Minibinder substitutions against a bacterial nuclear transport factor 2 family protein

The starting design was a helical minibinder of 65 residues, and it had no well-defined position on its target, a bacterial protein of the nuclear transport factor 2 family.

Target sequence: MNRYFAALDQKQFDETTMAGVFVPEGRIRRPNDAVTVGPKEIGESHARSLGRFRATQHLTSGFIVTVAGDHTSATFRANLVAIHMWAEGHGDPSVHPNDNDFAAGGVLTGRVVRTDAGWRIAEIAMKPAWRTGVGFQEMLQSRSQSQRPGCVTAGTNRTAGPGSGSRRSPSSRPGSPPTRRRR

Starting sequence: SLNLTEEELRELSEFVRKEAKKRGMTYEEFLESPDFYDFLFFQGLDPESKEEFKEIKEELKKLRQ

In silico complex, binder last:
Amino acid sequence: MNRYFAALDQKQFDETTMAGVFVPEGRIRRPNDAVTVGPKEIGESHARSLGRFRATQHLTSGFIVTVAGDHTSATFRANLVAIHMWAEGHGDPSVHPNDNDFAAGGVLTGRVVRTDAGWRIAEIAMKPAWRTGVGFQEMLQSRSQSQRPGCVTAGTNRTAGPGSGSRRSPSSRPGSPPTRRRR
Amino acid sequence: SLNLTEEELRELSEFVRKEAKKRGMTYEEFLESPDFYDFLFFQGLDPESKEEFKEIKEELKKLRQ
Repeated sequence: MNRYFAALDQKQFDETTMAGVFVPEGRIRRPNDAVTVGPKEIGESHARSLGRFRATQHLTSGFIVTVAGDHTSATFRANLVAIHMWAEGHGDPSVHPNDNDFAAGGVLTGRVVRTDAGWRIAEIAMKPAWRTGVGFQEMLQSRSQSQRPGCVTAGTNRTAGPGSGSRRSPSSRPGSPPTRRRR
Repeated sequence: SLNLTEEELRELSEFVRKEAKKRGMTYEEFLESPDFYDFLFFQGLDPESKEEFKEIKEELKKLRQ
């Protein structure tokens, strides 16, 4: 399990690395029953989907493991939180790079089998429960409308402004109700 | 859970077309690949059922014309 996500976060998507994690018929199942089968296809699929990020971190916890009576297979369940940082040119270019992220959390389930070379994943699936981040909507302008700018207060004039050392209230006005900036 | 407006579908169709070309595959090859779900996931649009997935593919095929 941990070898799989470590490989992903190190961008090791090659067939040999994936074959060290999955059995030859191993599958990644999506919530709509779409599957990717086999280490080669799995690695290529991950390279395409994760190649837009400059960094990723897959964090798992809360494992529940049920071992089969003959000890040749097991099922598992865990929490997964995956944090992704968009590479330059992806996500939302209007935010700082450290705010240009996409995160998702949910439940990871799967089955592992024992092989002569150790345990391997036979099937893995994630059911997302939540997603967050400003960059995940870069393509769909209609969904990104909620990101229309409160940024009118963001340093729109600070390069031209003579009082650049003078700070202004960035999120509220003096004497106004806090954060209510309907004006 | 996939309540895409017509505008969102058109935006998605154009992006799918660009991504397929970038990968050297046809529009329809990309729609039929497992990676199409993964693509929707990173856009926050992941289908919850096979029926929803089929519906969005059918709508996108109409927009290719």

All structures and outcomes here were computed, and none was measured. Every substitution was made in the binder, and each design was built on and compared with the reference, the best design up to that point.

1. Glu11 to Ile, in helix 1, was predicted to be neutral. The binder now settled with Ile11 against target Phe136 and Leu140, a natural hydrophobic pairing, but the starting design remained the reference.

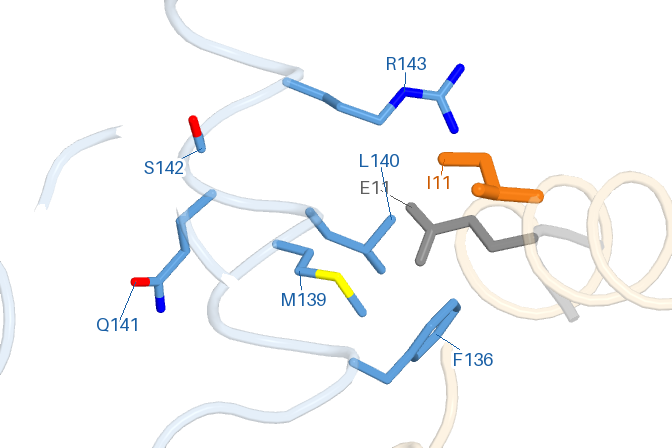
Glu11 to Ile near target Phe136, Met139 and Leu140, with the old side chain gray, the new one orange and target residues blue. In every panel, a dashed line is a polar contact in that particular model; the text counts only contacts that most of the models share.

2. Phe39 to Tyr, in helix 3, left predicted affinity about the same. With or without the added hydroxyl, the binder's placement was uncertain, and the substitution was dropped.

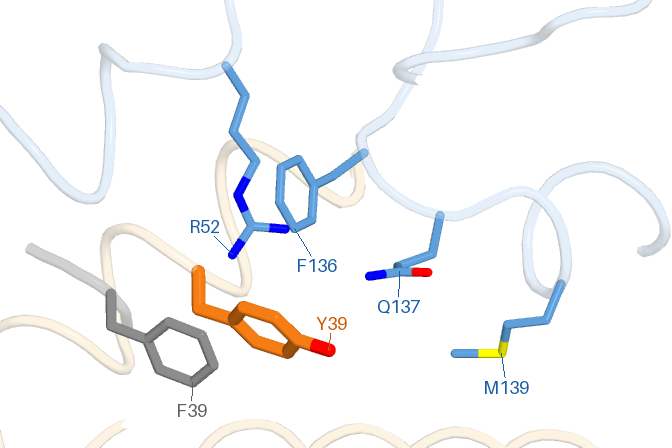
Phe39 to Tyr near target Arg52, Phe136 and Met139.

3. Glu11 to Ile, Phe41 to Tyr, Phe42 to His and Asp46 to Glu together were predicted to be beneficial. A defined pose emerged, with Ile11 against target Phe136 and Leu140, and Tyr41 (helix 3) and Glu46 (the following loop) against target Pro128. His42, both aromatic and polar, lay against target Ser49, Arg52, Phe53 and Phe102, hydrogen-bonded to Arg52 and made a backbone hydrogen bond with Arg131. No single substitution could be credited, and all four entered the reference.

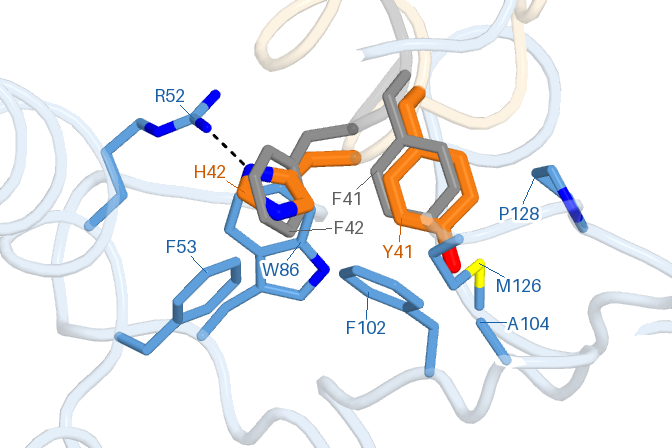
Phe42 to His and Phe41 to Tyr near target Arg52, Phe53, Phe102 and Pro128.

4. Lys50 to Pro, in helix 4, was predicted to be tolerated. Lysine had touched target Asn32 and formed a salt bridge with target Asp33, whereas proline made no lasting contact and the binder shifted. The salt bridge thus seemed dispensable, although Lys50 was retained.

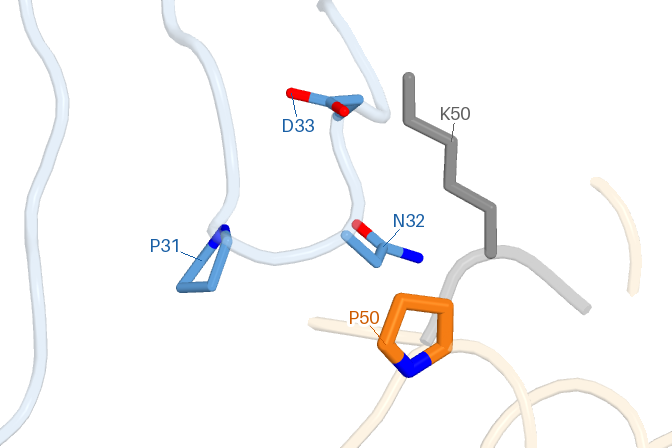
Lys50 to Pro near target Pro31, Asn32 and Asp33.

5. Leu12 to Ile, Pro34 to Asp and Leu45 to Gly gave a large predicted loss. Both leucines had rested on target Phe136, and Pro34, in helix 3, on target Arg30 and Ala34. The design lost its defined pose, perhaps through poorer nonpolar packing, though the three effects could not be separated.

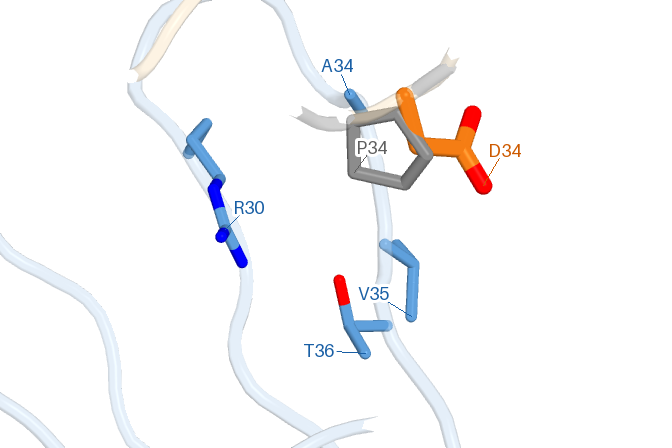
Pro34 to Asp near target Arg30, Ala34 and Val35.

6. Leu12 to Trp, in helix 1, was predicted to be damaging. Leucine had fitted against target Phe136, but with tryptophan the binder could not be placed reliably. Hydrophobicity alone was apparently insufficient, and the indole may have been too bulky.

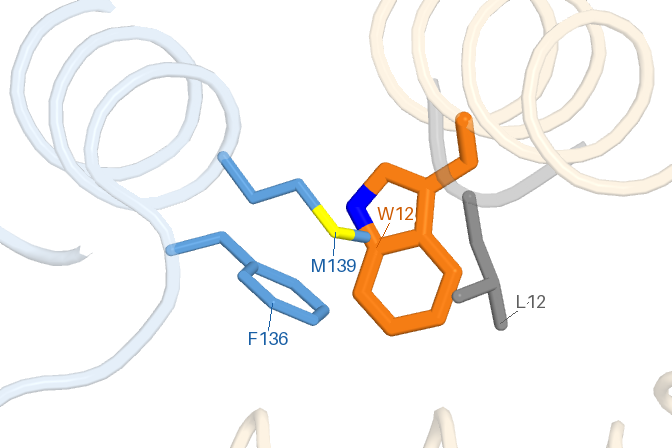
Leu12 to Trp near target Phe136 and Met139.

7. With Tyr37 to Phe, in helix 3, predicted affinity decreased. Tyrosine had lain along target Arg30, Pro31 and Asn32, and removing its hydroxyl left the pose uncertain. This largely polar stretch may have preferred a polar partner, although the hydroxyl had shown no hydrogen bond to it.

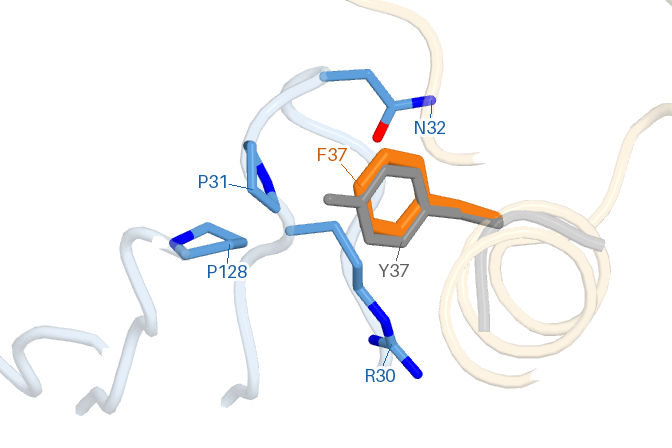
Tyr37 to Phe near target Arg30, Pro31 and Asn32.

8. Arg23 to Leu, in helix 1, gave a large predicted gain. Arginine had hydrogen-bonded to target Ser49, but it also held a positive charge close to target Arg48 and Arg52. Leucine kept the packing against Arg48, and relief of charge repulsion probably outweighed the lost bond. Binder Tyr41 also gained a backbone hydrogen bond with target Arg131. This design became the reference.

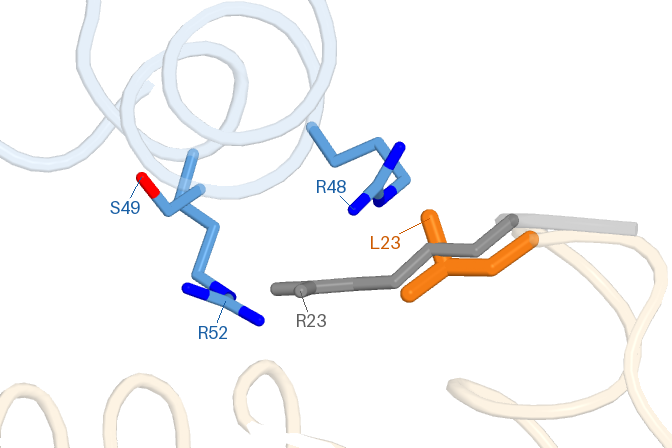
Arg23 to Leu near target Arg48, Ser49 and Arg52.

9. Glu46 to Pro, in the loop after helix 3, was predicted to be deleterious. Both residues touched target Pro128, so the local contact did not explain the result. Proline may have constrained the loop, and binder Tyr41 lost its backbone bond with target Arg131, though contacts formed elsewhere.

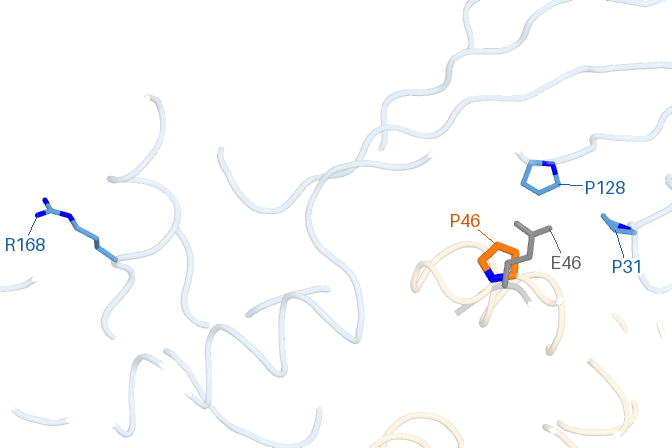
Glu46 to Pro near target Pro31 and Pro128.

10. Glu8 to Phe, Ile11 to Val, His42 to Val and Glu46 to Tyr lowered predicted affinity sharply. Residue 8 moved from target Leu140 to Phe136, Val11 kept isoleucine's partners, and Tyr46 touched target Arg131 as well as Pro128. Val42 still packed among the target's aromatic residues but could not replace histidine's hydrogen bond to target Arg52. That was one plausible cause, which this combination did not isolate.

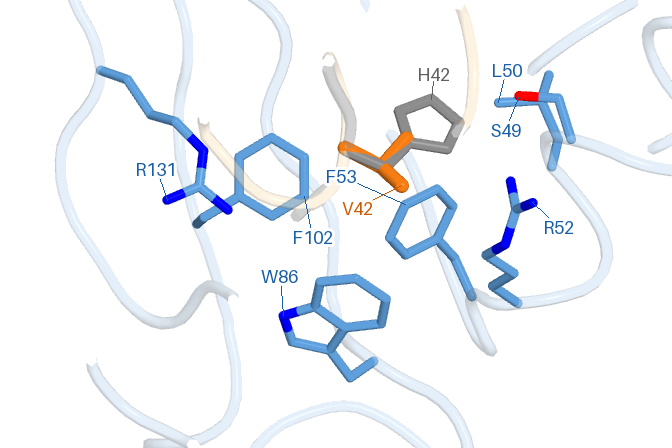
His42 to Val near target Arg52, Phe53, Trp86 and Phe102.

11. Tyr37 to Glu was predicted to be advantageous. Where tyrosine had only packed, glutamate hydrogen-bonded to the backbone of target Asn32 and Ala34 while staying against target Arg30. Neighboring binder Asp38 also gained a hydrogen bond to target Ser49. Together with the phenylalanine result, this suggested that position 37 needed polarity more than a ring. Glu37 was carried forward.

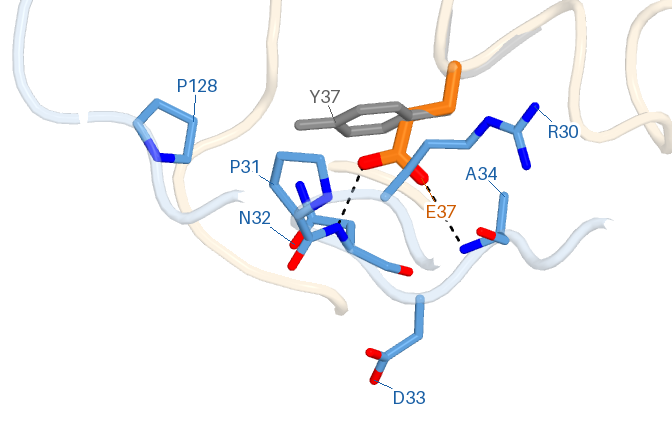
Tyr37 to Glu near target Arg30, Asn32 and Ala34.

12. Glu28 to Asp, Pro34 to Asp, Asp35 to Phe and Leu45 to Phe were predicted to be strongly damaging. Glu28, in helix 2, had made no stable contact, while Pro34 had touched target Arg30 and Leu45 target Phe136. Asp35 had formed a salt bridge with target Arg48 and a hydrogen bond to target Ser45, which a phenyl ring could not supply. No clear pose remained, and the cause could not be assigned to one substitution.

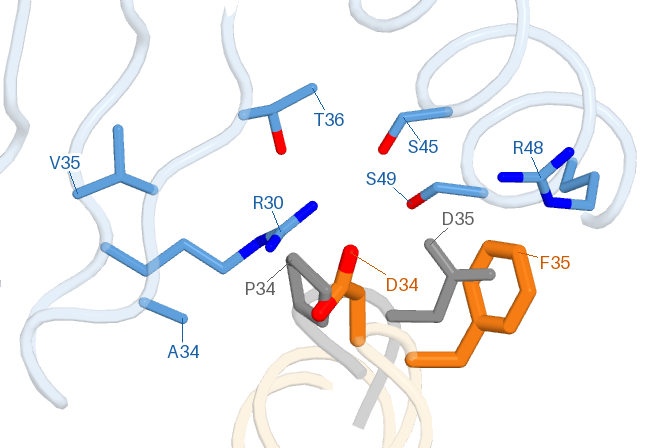
Asp35 to Phe and Pro34 to Asp near target Arg30, Ser45 and Arg48.

13. A predicted loss followed Glu46 to Arg. In the current reference, glutamate touched target Pro31 and hydrogen-bonded to target Asn32. Arginine lay against target Pro128 instead, and binder Lys50 lost its backbone bond with Asn32. Like proline, arginine lacked the carboxylate, which may have suited this loop better.

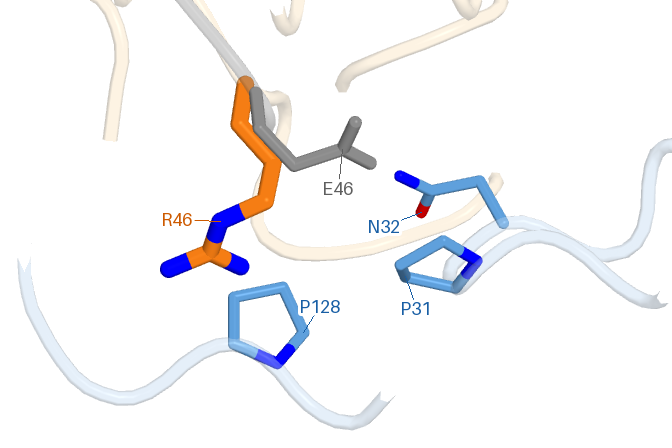
Glu46 to Arg near target Pro31, Asn32 and Pro128.

14. Leu4 to Ser, in the N-terminal loop, was predicted to be neutral. Leucine had reached target Phe136, whereas the small, polar serine made no persistent contact. This peripheral packing appeared to matter little, and the reference was unchanged.

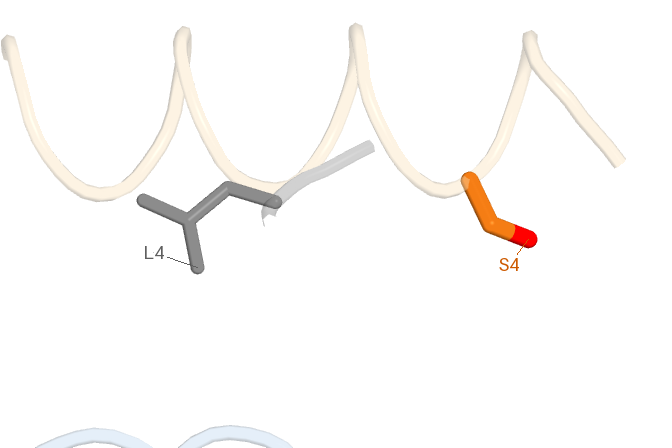
Leu4 to Ser, with the old binder laid onto the new pose and no target residue near enough to draw.

15. With Leu4 to Met, Lys18 to Glu and Phe53 to Tyr, predicted affinity increased. Met4 still touched target Phe136, Tyr53 in helix 4 still lay against target Asn32, and residue 18 in helix 1 stayed clear of the target. Elsewhere, binder Pro34 gained a backbone hydrogen bond with target Arg30, and binder Leu45 reached target Gln137. The substituted residues' own contacts did not explain the gain, and all three were kept.

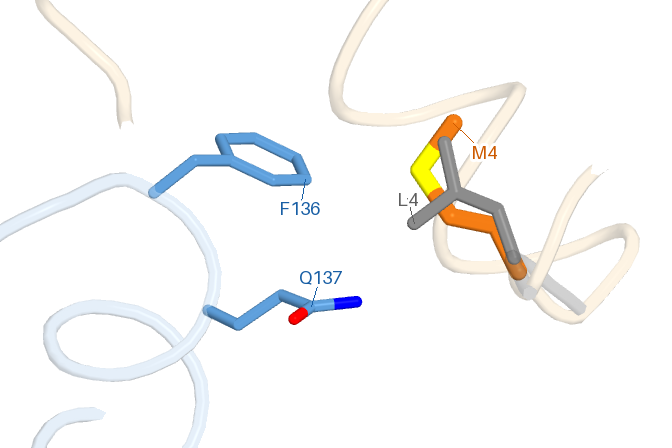
Leu4 to Met near target Phe136 and Gln137.

16. Tyr53 to Met was predicted to be highly deleterious. Methionine only grazed target Asn32, the binder shifted, and the hydrogen bonds from binder Pro34 to target Arg30 and binder Asp35 to target Ser45 disappeared. Since both phenylalanine and tyrosine had packed here, a flat ring probably helped steady the pose.

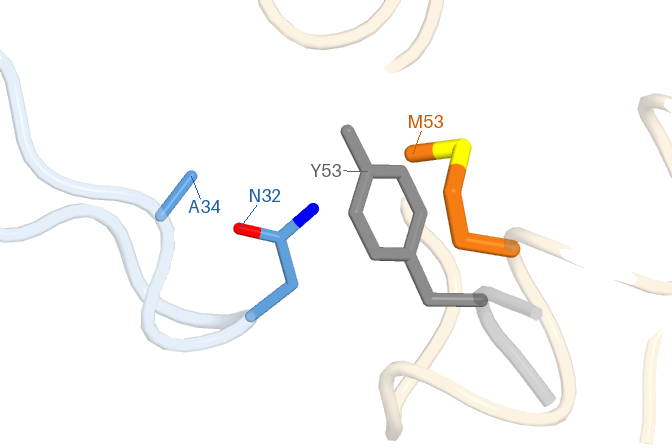
Tyr53 to Met near target Asn32 and Ala34.

17. Leu12 to Lys brought a steep decrease in predicted affinity. Lysine still touched target Phe136, but the binder moved, and its Met4 and Gln43 lost packing and a hydrogen bond, respectively, with that residue. Taken with the tryptophan result, this suggested that the site needed a nonpolar side chain of moderate size.

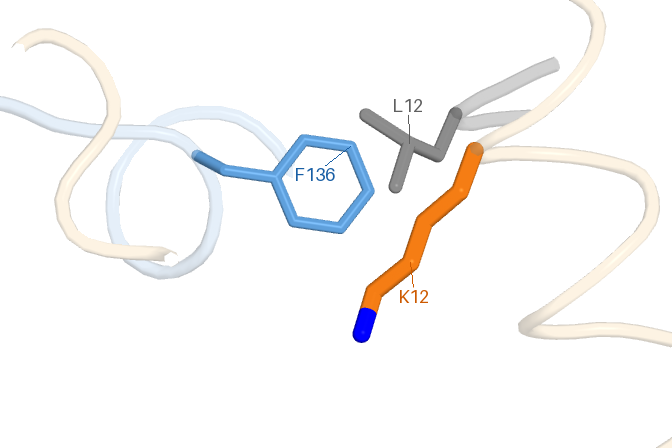
Leu12 to Lys near target Phe136.

Design 15 was the best overall, with a well-defined modelled interface and a large predicted gain over the start. It carried Met4, Ile11, Glu18, Leu23, Glu37, Tyr41, His42, Glu46 and Tyr53.

Final sequence: SLNMTEEELRILSEFVREEAKKLGMTYEEFLESPDFEDFLYHQGLEPESKEEYKEIKEELKKLRQ

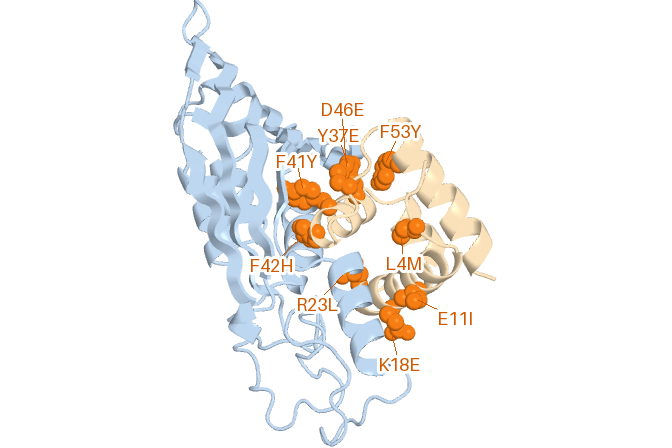
The final complex, with the target pale blue, the binder pale orange and side chains that differ from the start as orange spheres.

The predictions favored nonpolar cover for target Phe136, Met139 and Leu140, supplied by binder Ile11, Leu12, Phe15 and Leu45. Position 12 did best as leucine, whereas the contact from position 4 was dispensable. Binder His42 combined packing on target Phe53 and Phe102 with a hydrogen bond to Arg52, and binder Tyr41 covered target Met126 and Pro128, though neither was tested alone.

Around the target's arginines, the predictions favored an uncharged leucine at binder position 23, and the final model paired binder Glu19, Asp35 and Asp38 with target Arg52, Arg48 and Arg30, respectively. Near target Asn32, they favored hydrogen-bonding glutamates at binder positions 37 and 46 and an aromatic ring at 53. They weighed against arginine at 23 or 46, proline at 46, tryptophan or lysine at 12, phenylalanine at 37 and methionine at 53.